# Fitting a nanobody to a cupin's loops and strand edges

How does a binder grip a surface rich in proline and glycine, with few charged side chains to pair with? That is the problem posed by this site on a cupin domain-containing protein from Actinomycetota.

Target sequence: MSPVVPIAARRRHETPAGVMTTLASPTLGATTRLSLWEVAMAAGASGPLHTIDSEQIWTLFEGEIAITVGERREVLRPGDTLAVAGGVGRQVQATTDARLLVCGNGDAVASVPGQPTPLGTPPWIA

Starting nanobody: QVQLVETGGGLVQPGGSLRLSCTASGFPLSLLNTTWYRQAPGKQRELVAVISSGDGKTNYTDSVRGRFTISRDNTKNMVYLQMNSLKPEDTAVYYCNVDFGNSWGQGTQVTVSS

Predicted starting complex, target first:
Amino acid sequence: MSPVVPIAARRRHETPAGVMTTLASPTLGATTRLSLWEVAMAAGASGPLHTIDSEQIWTLFEGEIAITVGERREVLRPGDTLAVAGGVGRQVQATTDARLLVCGNGDAVASVPGQPTPLGTPPWIA
Amino acid sequence: QVQLVETGGGLVQPGGSLRLSCTASGFPLSLLNTTWYRQAPGKQRELVAVISSGDGKTNYTDSVRGRFTISRDNTKNMVYLQMNSLKPEDTAVYYCNVDFGNSWGQGTQVTVSS
């Protein structure tokens, strides 16, 4: 069995905020800790305000996004990379069609700020 | 846009039971985590229960644990919230949503009163 995850094997989840495509995760390519996925957002799309309980790295390939992390707003252009700490609220808005890669822990747990019960691990991360 | 429809609400006495249903046309609920929320008048929307898309693991807010059960029927594309031992404080409009859902349906009213 080849350890390579070919493009055809990528796992895709369409969400109201955008299309999430898993490149590798504990359930796709048998990683032990990390997940890597692509996010595609249409111009004007916005994700929800949420937290993730562990660190993520965000790298933008195409387009432009604004990400609010805590009280800071950062604009990413192609090639920009941002590290987002665990536990901090974040919300992403695409100002253009945008494509980005995100890396984080495969067991990451998402929550809604102010809600004590977590949402669980997003299926594109798991 | 994923459009979700909640049904099954009603008026019930304390200690009674209701089963709420959540469905979506053209979208398999098994693909994303599905969450029930509730909102009482003048209060913030509260997450009540979640069921995971893959393994079907469930979690609940403390005030309903042991009384409410979330479940999924993939054949019918339905997610349910079985509510037992209902209390007046469970009175609210109940909504379902999915991961990264950015819109809300009308919800279904649950009223628990003697």

All structures and outcomes here come from computation, and none is measured. Numbering runs sequentially along each chain, without an antibody scheme. Residues belong to the nanobody unless marked as the target's. Each variant is built on and compared with the current lead, initially the starting nanobody.

## 1. Positions 31, 59 and 100

Problem: What follows from editing all three binding loops, with p.Leu31Thr (CDR1), p.Asn59Thr (CDR2) and p.Phe100Tyr (CDR3)?

Solution: Predicted binding is improved, and all three edits carry forward. Positions 31 and 59 keep their contacts. The ring at 100 stays against target Pro48 and His50 but trades target Ala17, Met20 and Trp124 for Ala110 and Leu119. No single edit can be credited.

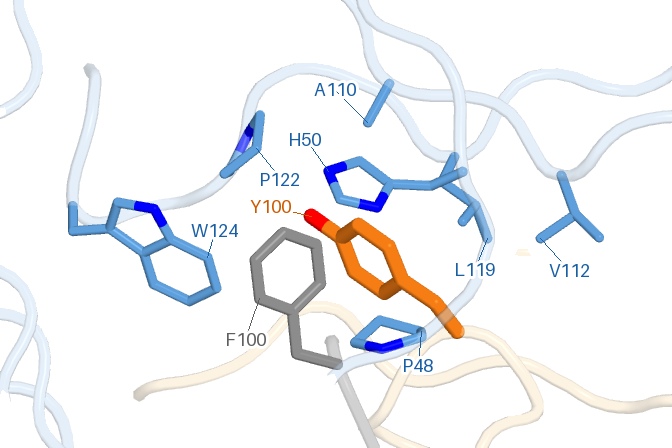
p.Phe100Tyr, old side chain gray and new orange, with target Pro48, His50, Ala110 and Leu119 in blue. Here and below, any dashes link polar atoms that lie close in one sampled model; the discussion ignores those that don't recur across predictions.

## 2. Positions 100 and 102

Problem: Does CDR3 benefit from p.Tyr100Gln with p.Asn102Tyr?

Solution: Predicted affinity decreases sharply, and no reliable pose emerges. The edits remove Tyr100's ring and the Asn102 amide that hydrogen-bonds to the backbone of target Ser46. Either loss could matter.

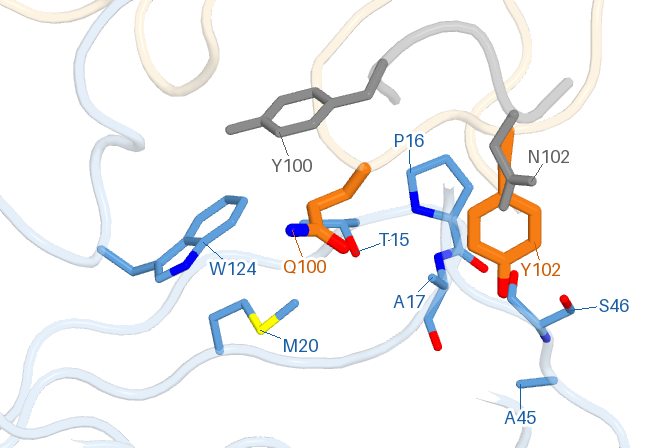
p.Tyr100Gln and p.Asn102Tyr, overlaid on the earlier pose near target Ala17, Ser46 and Trp124.

## 3. Positions 33, 35 and 102

Problem: How do the hydrophobic replacements p.Asn33Leu and p.Thr35Phe in CDR1 fare alongside p.Asn102Leu?

Solution: The variant comes out far behind in the prediction, its placement uncertain. Leucine side chains cannot replace the hydrogen bonds from Asn33 to the backbone of target Leu119 and Thr121, or from Asn102 to target Ser46. Phenylalanine may also crowd target Leu119, where Thr35 rests.

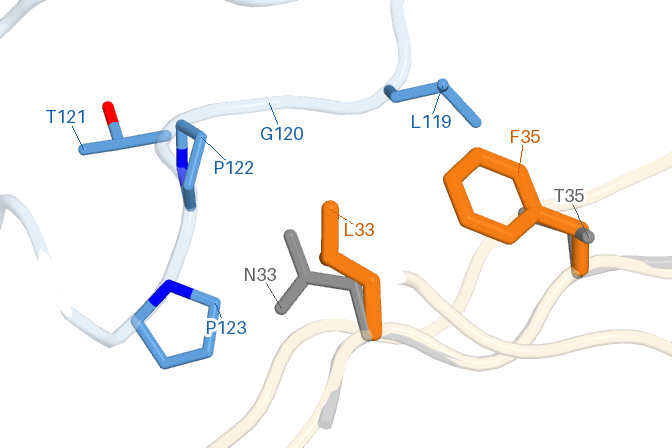
p.Asn33Leu and p.Thr35Phe, overlaid on the earlier pose near target Leu119 and Thr121.

## 4. Positions 33 and 50

Problem: What happens when p.Asn33Val accompanies p.Val50His in CDR2?

Solution: The modelled interaction gets much weaker, with no dependable pose. Valine lacks Asn33's hydrogen-bonding amide, while histidine puts a larger, polar ring where Val50 meets the nonpolar target Leu119.

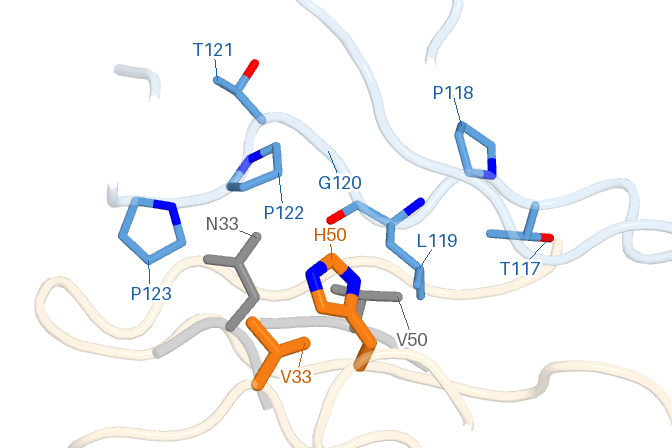
p.Asn33Val and p.Val50His beside target residues Thr117 through Pro123.

## 5. Positions 32 and 100

Problem: Do small polar side chains help, through p.Leu32Asn in CDR1 and p.Tyr100Thr?

Solution: Predicted binding is greatly reduced, and the complex is poorly defined. Leu32 only grazes the target, so losing Tyr100's broad packing seems the likelier cause, though the edits are not separated.

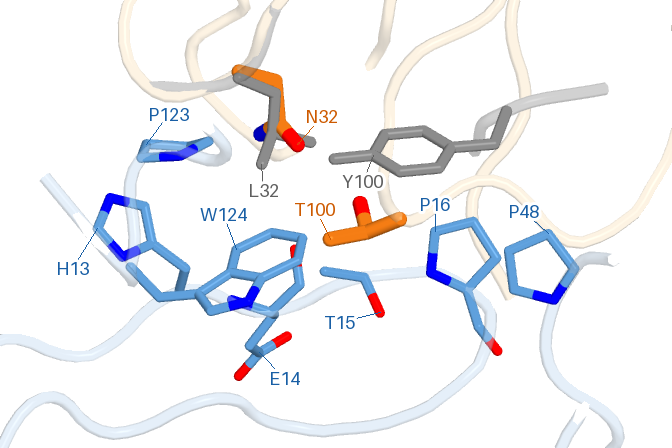
p.Tyr100Thr and p.Leu32Asn, overlaid on the earlier pose near target Thr15, Pro48 and Trp124.

## 6. Positions 31, 53 and 102

Problem: What comes of combining p.Thr31Asn, p.Ser53Asp in CDR2 and p.Asn102Leu?

Solution: The combination is predicted to be strongly deleterious and gives no trustworthy pose. Thr31 and Ser53 merely brush target Pro123. Losing Asn102's hydrogen bond is a plausible cause, as is the added charge.

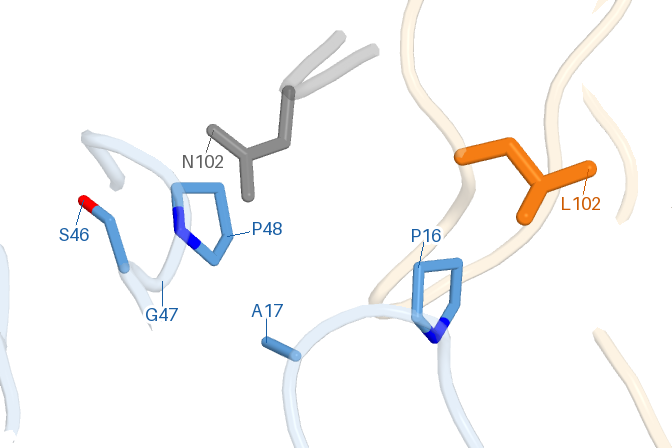
p.Asn102Leu, overlaid on the earlier pose near target Ser46, Gly47 and Pro48.

## 7. Positions 33 and 50

Problem: How does p.Asn33Val perform when paired with p.Val50Ile?

Solution: Predicted affinity decreases steeply. Ile50 still lies against target Leu119, but Val33 hardly reaches it, and the hydrogen bonds to the target backbone disappear. Their loss probably hurts, although isoleucine's extra bulk may contribute.

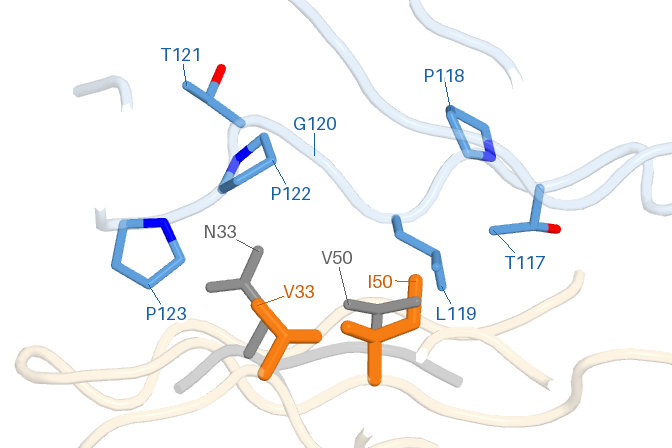
p.Asn33Val and p.Val50Ile beside target Leu119, Gly120 and Thr121.

## 8. Position 27

Problem: What does p.Phe27Leu in CDR1 do alone?

Solution: It is predicted to be beneficial and joins the current lead. Phe27 has no consistent target contact, whereas Leu27 rests against target Glu14, and Val98 gains contact with target Pro16. The smaller side chain may fit this strand more easily.

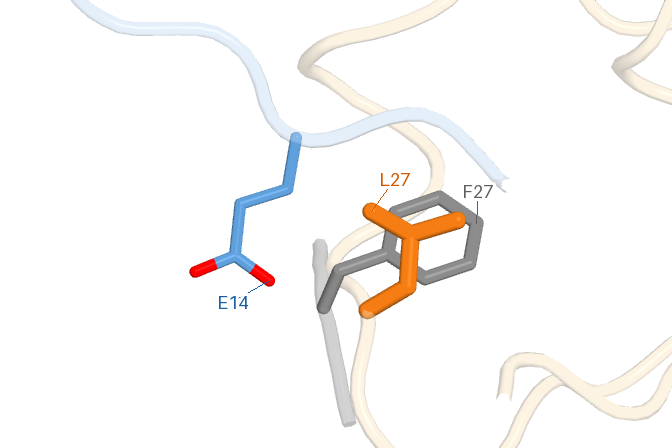
p.Phe27Leu beside target Glu14.

## 9. Position 50

Problem: Is a longer, more flexible side chain useful, as in p.Val50Met?

Solution: The modelled interaction gets far weaker. Met50 still meets target Leu119, but Leu47, Val98 and Tyr100 lose their packing against target Gln115, Pro16 and His50, respectively. Extra length here seems to disturb the wider fit.

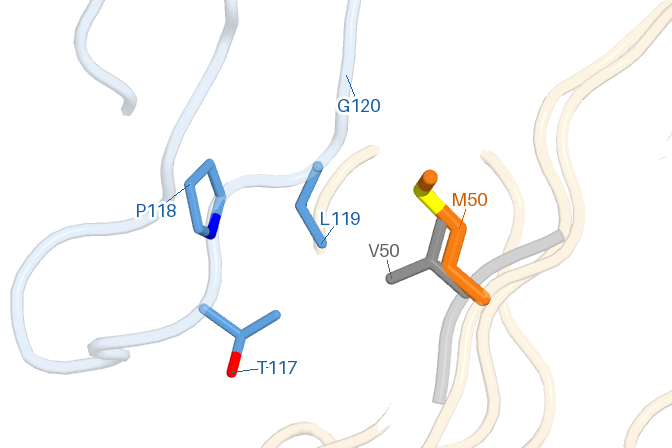
p.Val50Met beside target residues Thr117 through Gly120.

## 10. Positions 100 and 101

Problem: What results from the reversion p.Tyr100Phe together with p.Gly101Ser in CDR3?

Solution: Predicted binding is greatly improved, and both edits are kept. Phe100 nestles among target Gly18, Met20, Met41, Gly47, Pro48, Val92 and Trp124, while its backbone hydrogen-bonds to target Thr15 and Ala17. This largely nonpolar pocket plausibly suits a ring without a hydroxyl.

Ser101 adds a contact with target Pro16 that glycine lacks, and Leu32 and Asp99 now meet target Trp124. The starting nanobody also has Phe100, less fully engaged, so serine may help seat it.

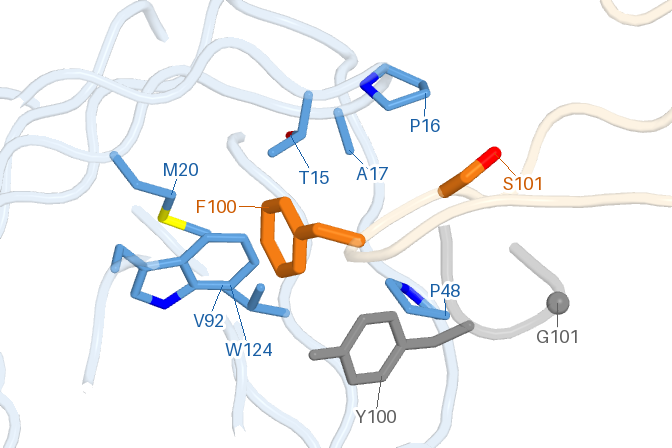
p.Tyr100Phe and p.Gly101Ser among target Pro16, Ala17, Met20, Val92 and Trp124.

## 11. Position 103

Problem: Does a negative charge at the end of CDR3, p.Ser103Glu, matter?

Solution: Predicted binding is essentially unchanged, so Ser103 stays. Neither side chain consistently touches the target, which probably explains the indifference.

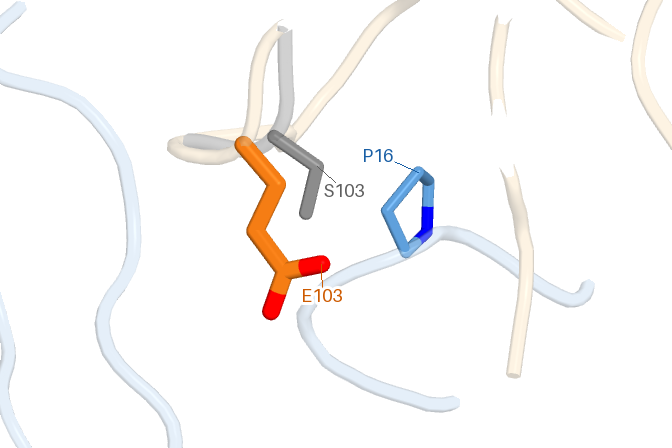
p.Ser103Glu shown with target Pro16.

## 12. Positions 32 and 98

Problem: How does the interface respond to p.Leu32Met plus p.Val98Tyr in CDR3?

Solution: This variant falls far behind in the prediction. Position 32 leaves target Thr15 and Trp124 for target His13. Tyr98 retains contact with target Pro16, but Phe100 loses its backbone hydrogen bond to target Thr15, suggesting that the longer side chains disturb its seating.

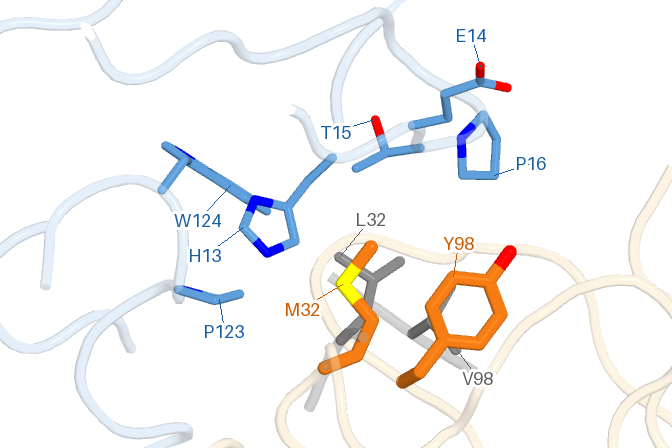
p.Leu32Met and p.Val98Tyr near target His13, Thr15, Pro16 and Trp124.

## 13. Positions 27, 32 and 102

Problem: What is the effect of p.Leu27Tyr, p.Leu32Ala and p.Asn102Trp together?

Solution: Predicted affinity decreases greatly, leaving the pose unresolved. Alanine is probably too short to replace Leu32 against target Thr15 and Trp124. Tryptophan, meanwhile, puts a bulky ring where Asn102 hydrogen-bonds to target Ser46.

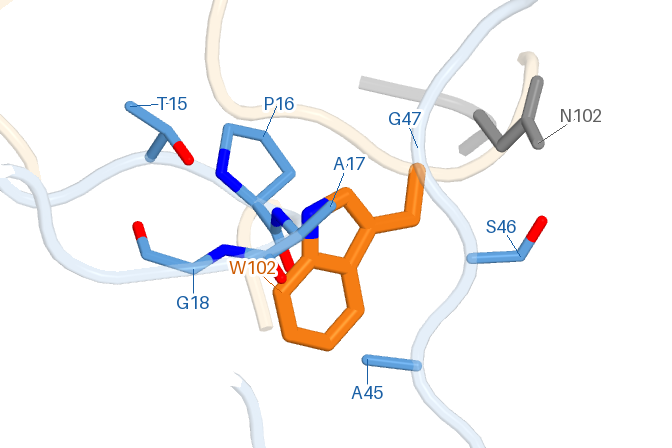
p.Asn102Trp, overlaid on the earlier pose near target Ala17, Ser46 and Gly47.

## 14. Positions 59, 100 and 101

Problem: How does p.Phe100Tyr fare now, accompanied by p.Thr59Val and p.Ser101Thr?

Solution: Predicted binding is much reduced, and the pose changes. Tyr100 sits away from target Met20 and Val92, hydrogen-bonding to target His50. Thr101 moves to target Leu119, and position 59 loses target Thr117. The hydroxyl may favor this alternative seat, which resembles that of variant 1, but its effect is not isolated.

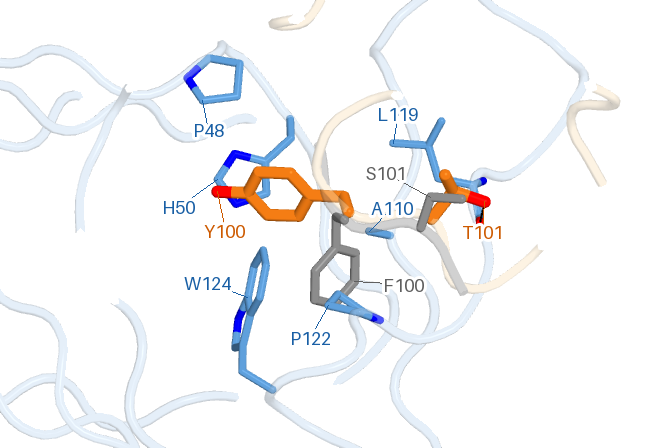
p.Phe100Tyr and p.Ser101Thr near target Pro48, His50, Leu119 and Trp124.

## 15. Positions 27, 35 and 102

Problem: Where do p.Leu27Asn, p.Thr35Phe and p.Asn102His take the design?

Solution: They are predicted to be highly deleterious, and no convincing arrangement appears. Rings may fit poorly where compact Thr35 meets target Leu119 and Asn102 meets target Ser46 and Gly47. Leu27 by now only skims target Glu14, so its part is unclear.

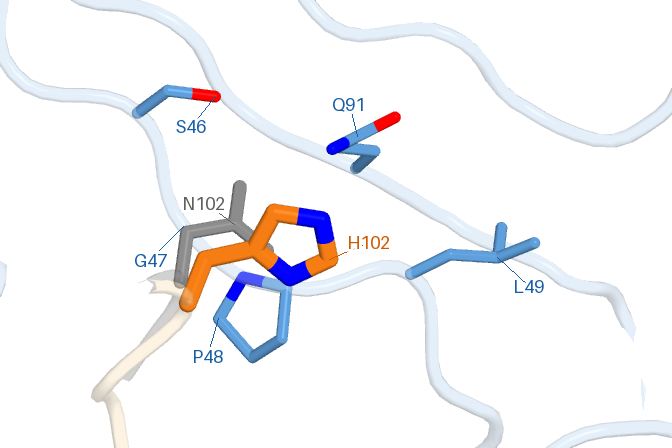
p.Asn102His, overlaid on the earlier pose near target Ser46, Gly47 and Gln91.

## 16. Positions 53 and 101

Problem: What if two serines become valines, through p.Ser53Val and p.Ser101Val?

Solution: The modelled interaction gets much weaker, and the nanobody sits differently. Position 53 loses its faint contact with target Pro123, while position 101 moves from target Pro16 to Leu119. A branched side chain may not fit serine's place.

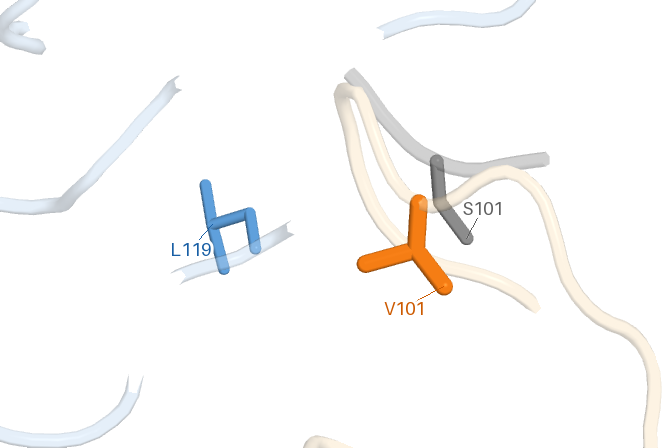
p.Ser101Val beside target Leu119.

## 17. Positions 31, 54 and 101

Problem: How do p.Thr31Leu, p.Gly54Ile in CDR2 and p.Ser101Asn work together?

Solution: A large decrease in predicted affinity accompanies a changed pose. Leu31 lands on target Val112 and Gln115, Ile54 grazes the region around target Ser46, and Asn101 leaves target Pro16. Polarity alone may not be enough at 101, though the other edits cloud that inference.

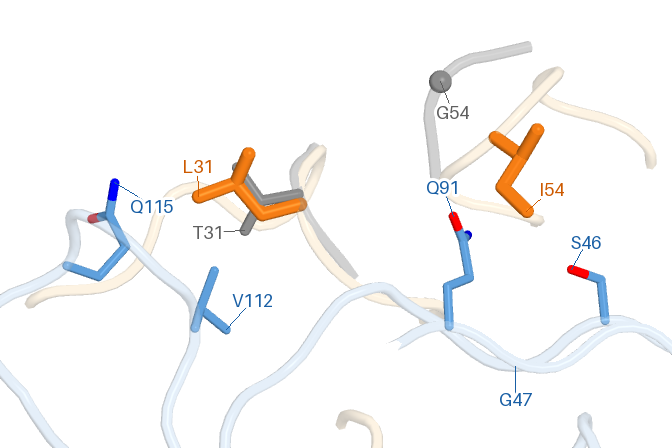
p.Thr31Leu and p.Gly54Ile near target Ser46, Gln91, Val112 and Gln115.

## 18. Position 99

Problem: What does removing a CDR3 charge with p.Asp99Ala do?

Solution: Predicted binding is sharply reduced. Asp99 lies against target Trp124, whereas alanine only brushes target Leu119. Thr35 and Phe100 also lose contact with target Leu119 and Gly18, respectively, so aspartate may support the loop's shape as well.

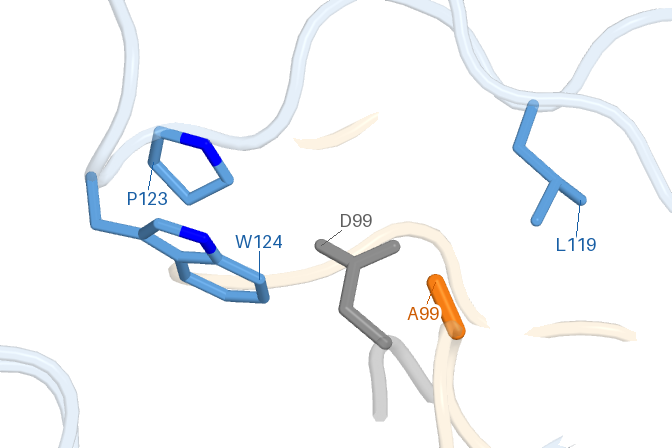
p.Asp99Ala near target Leu119, Pro123 and Trp124.

## 19. Position 101

Problem: Does an aromatic neighbor for Phe100, p.Ser101Phe, suit the site?

Solution: The variant comes out far behind in the prediction. The pose shifts, and Phe101 meets target Leu119 instead of Pro16. This lone edit echoes the threonine, valine and asparagine variants, suggesting little room beyond serine.

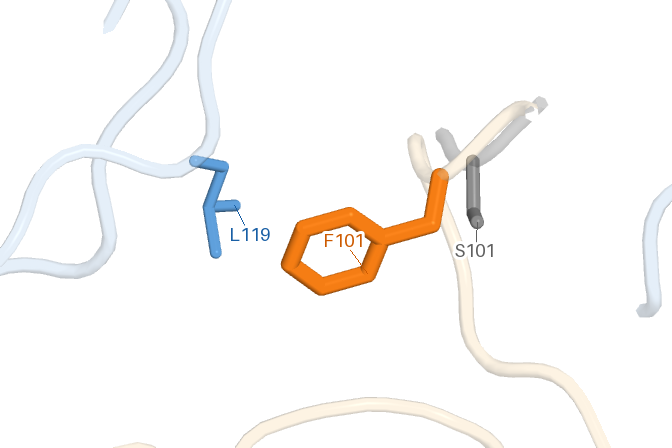
p.Ser101Phe beside target Leu119.

## What the predictions favor

The best design is variant 10, far ahead of the start in predicted binding and with a confidently modelled interface. It carries p.Phe27Leu, p.Leu31Thr, p.Asn59Thr and p.Gly101Ser.

Final sequence: QVQLVETGGGLVQPGGSLRLSCTASGLPLSTLNTTWYRQAPGKQRELVAVISSGDGKTTYTDSVRGRFTISRDNTKNMVYLQMNSLKPEDTAVYYCNVDFSNSWGQGTQVTVSS

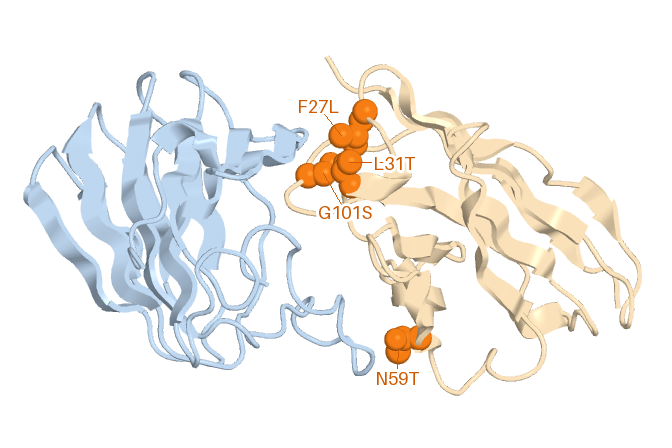
The final complex, with the target pale blue, the nanobody pale orange and side chains that differ from the start as orange spheres.

The predictions favor a CDR3 that seats Phe100 in the pocket lined by target Met20, Met41, Val92 and Trp124. Around it, they favor Val98 and a small Ser101 against target Pro16, Asp99 and Leu32 against target Trp124, and a hydrogen-bonding Asn102 at target Ser46. Leucine is preferred to phenylalanine at 27.

A second grip holds the target loop from Gln115 to Thr121. It uses Asn33's amide, backbone hydrogen bonds from framework Arg45 and Leu47, and packing by Thr35, Leu47, Val50 and Thr59.

Single edits argue against methionine at 50, alanine at 99 and phenylalanine at 101. Combined edits suggest, less directly, avoiding other enlargements at 101, hydrophobic replacements for Asn33, and bulky side chains at 35 or 102.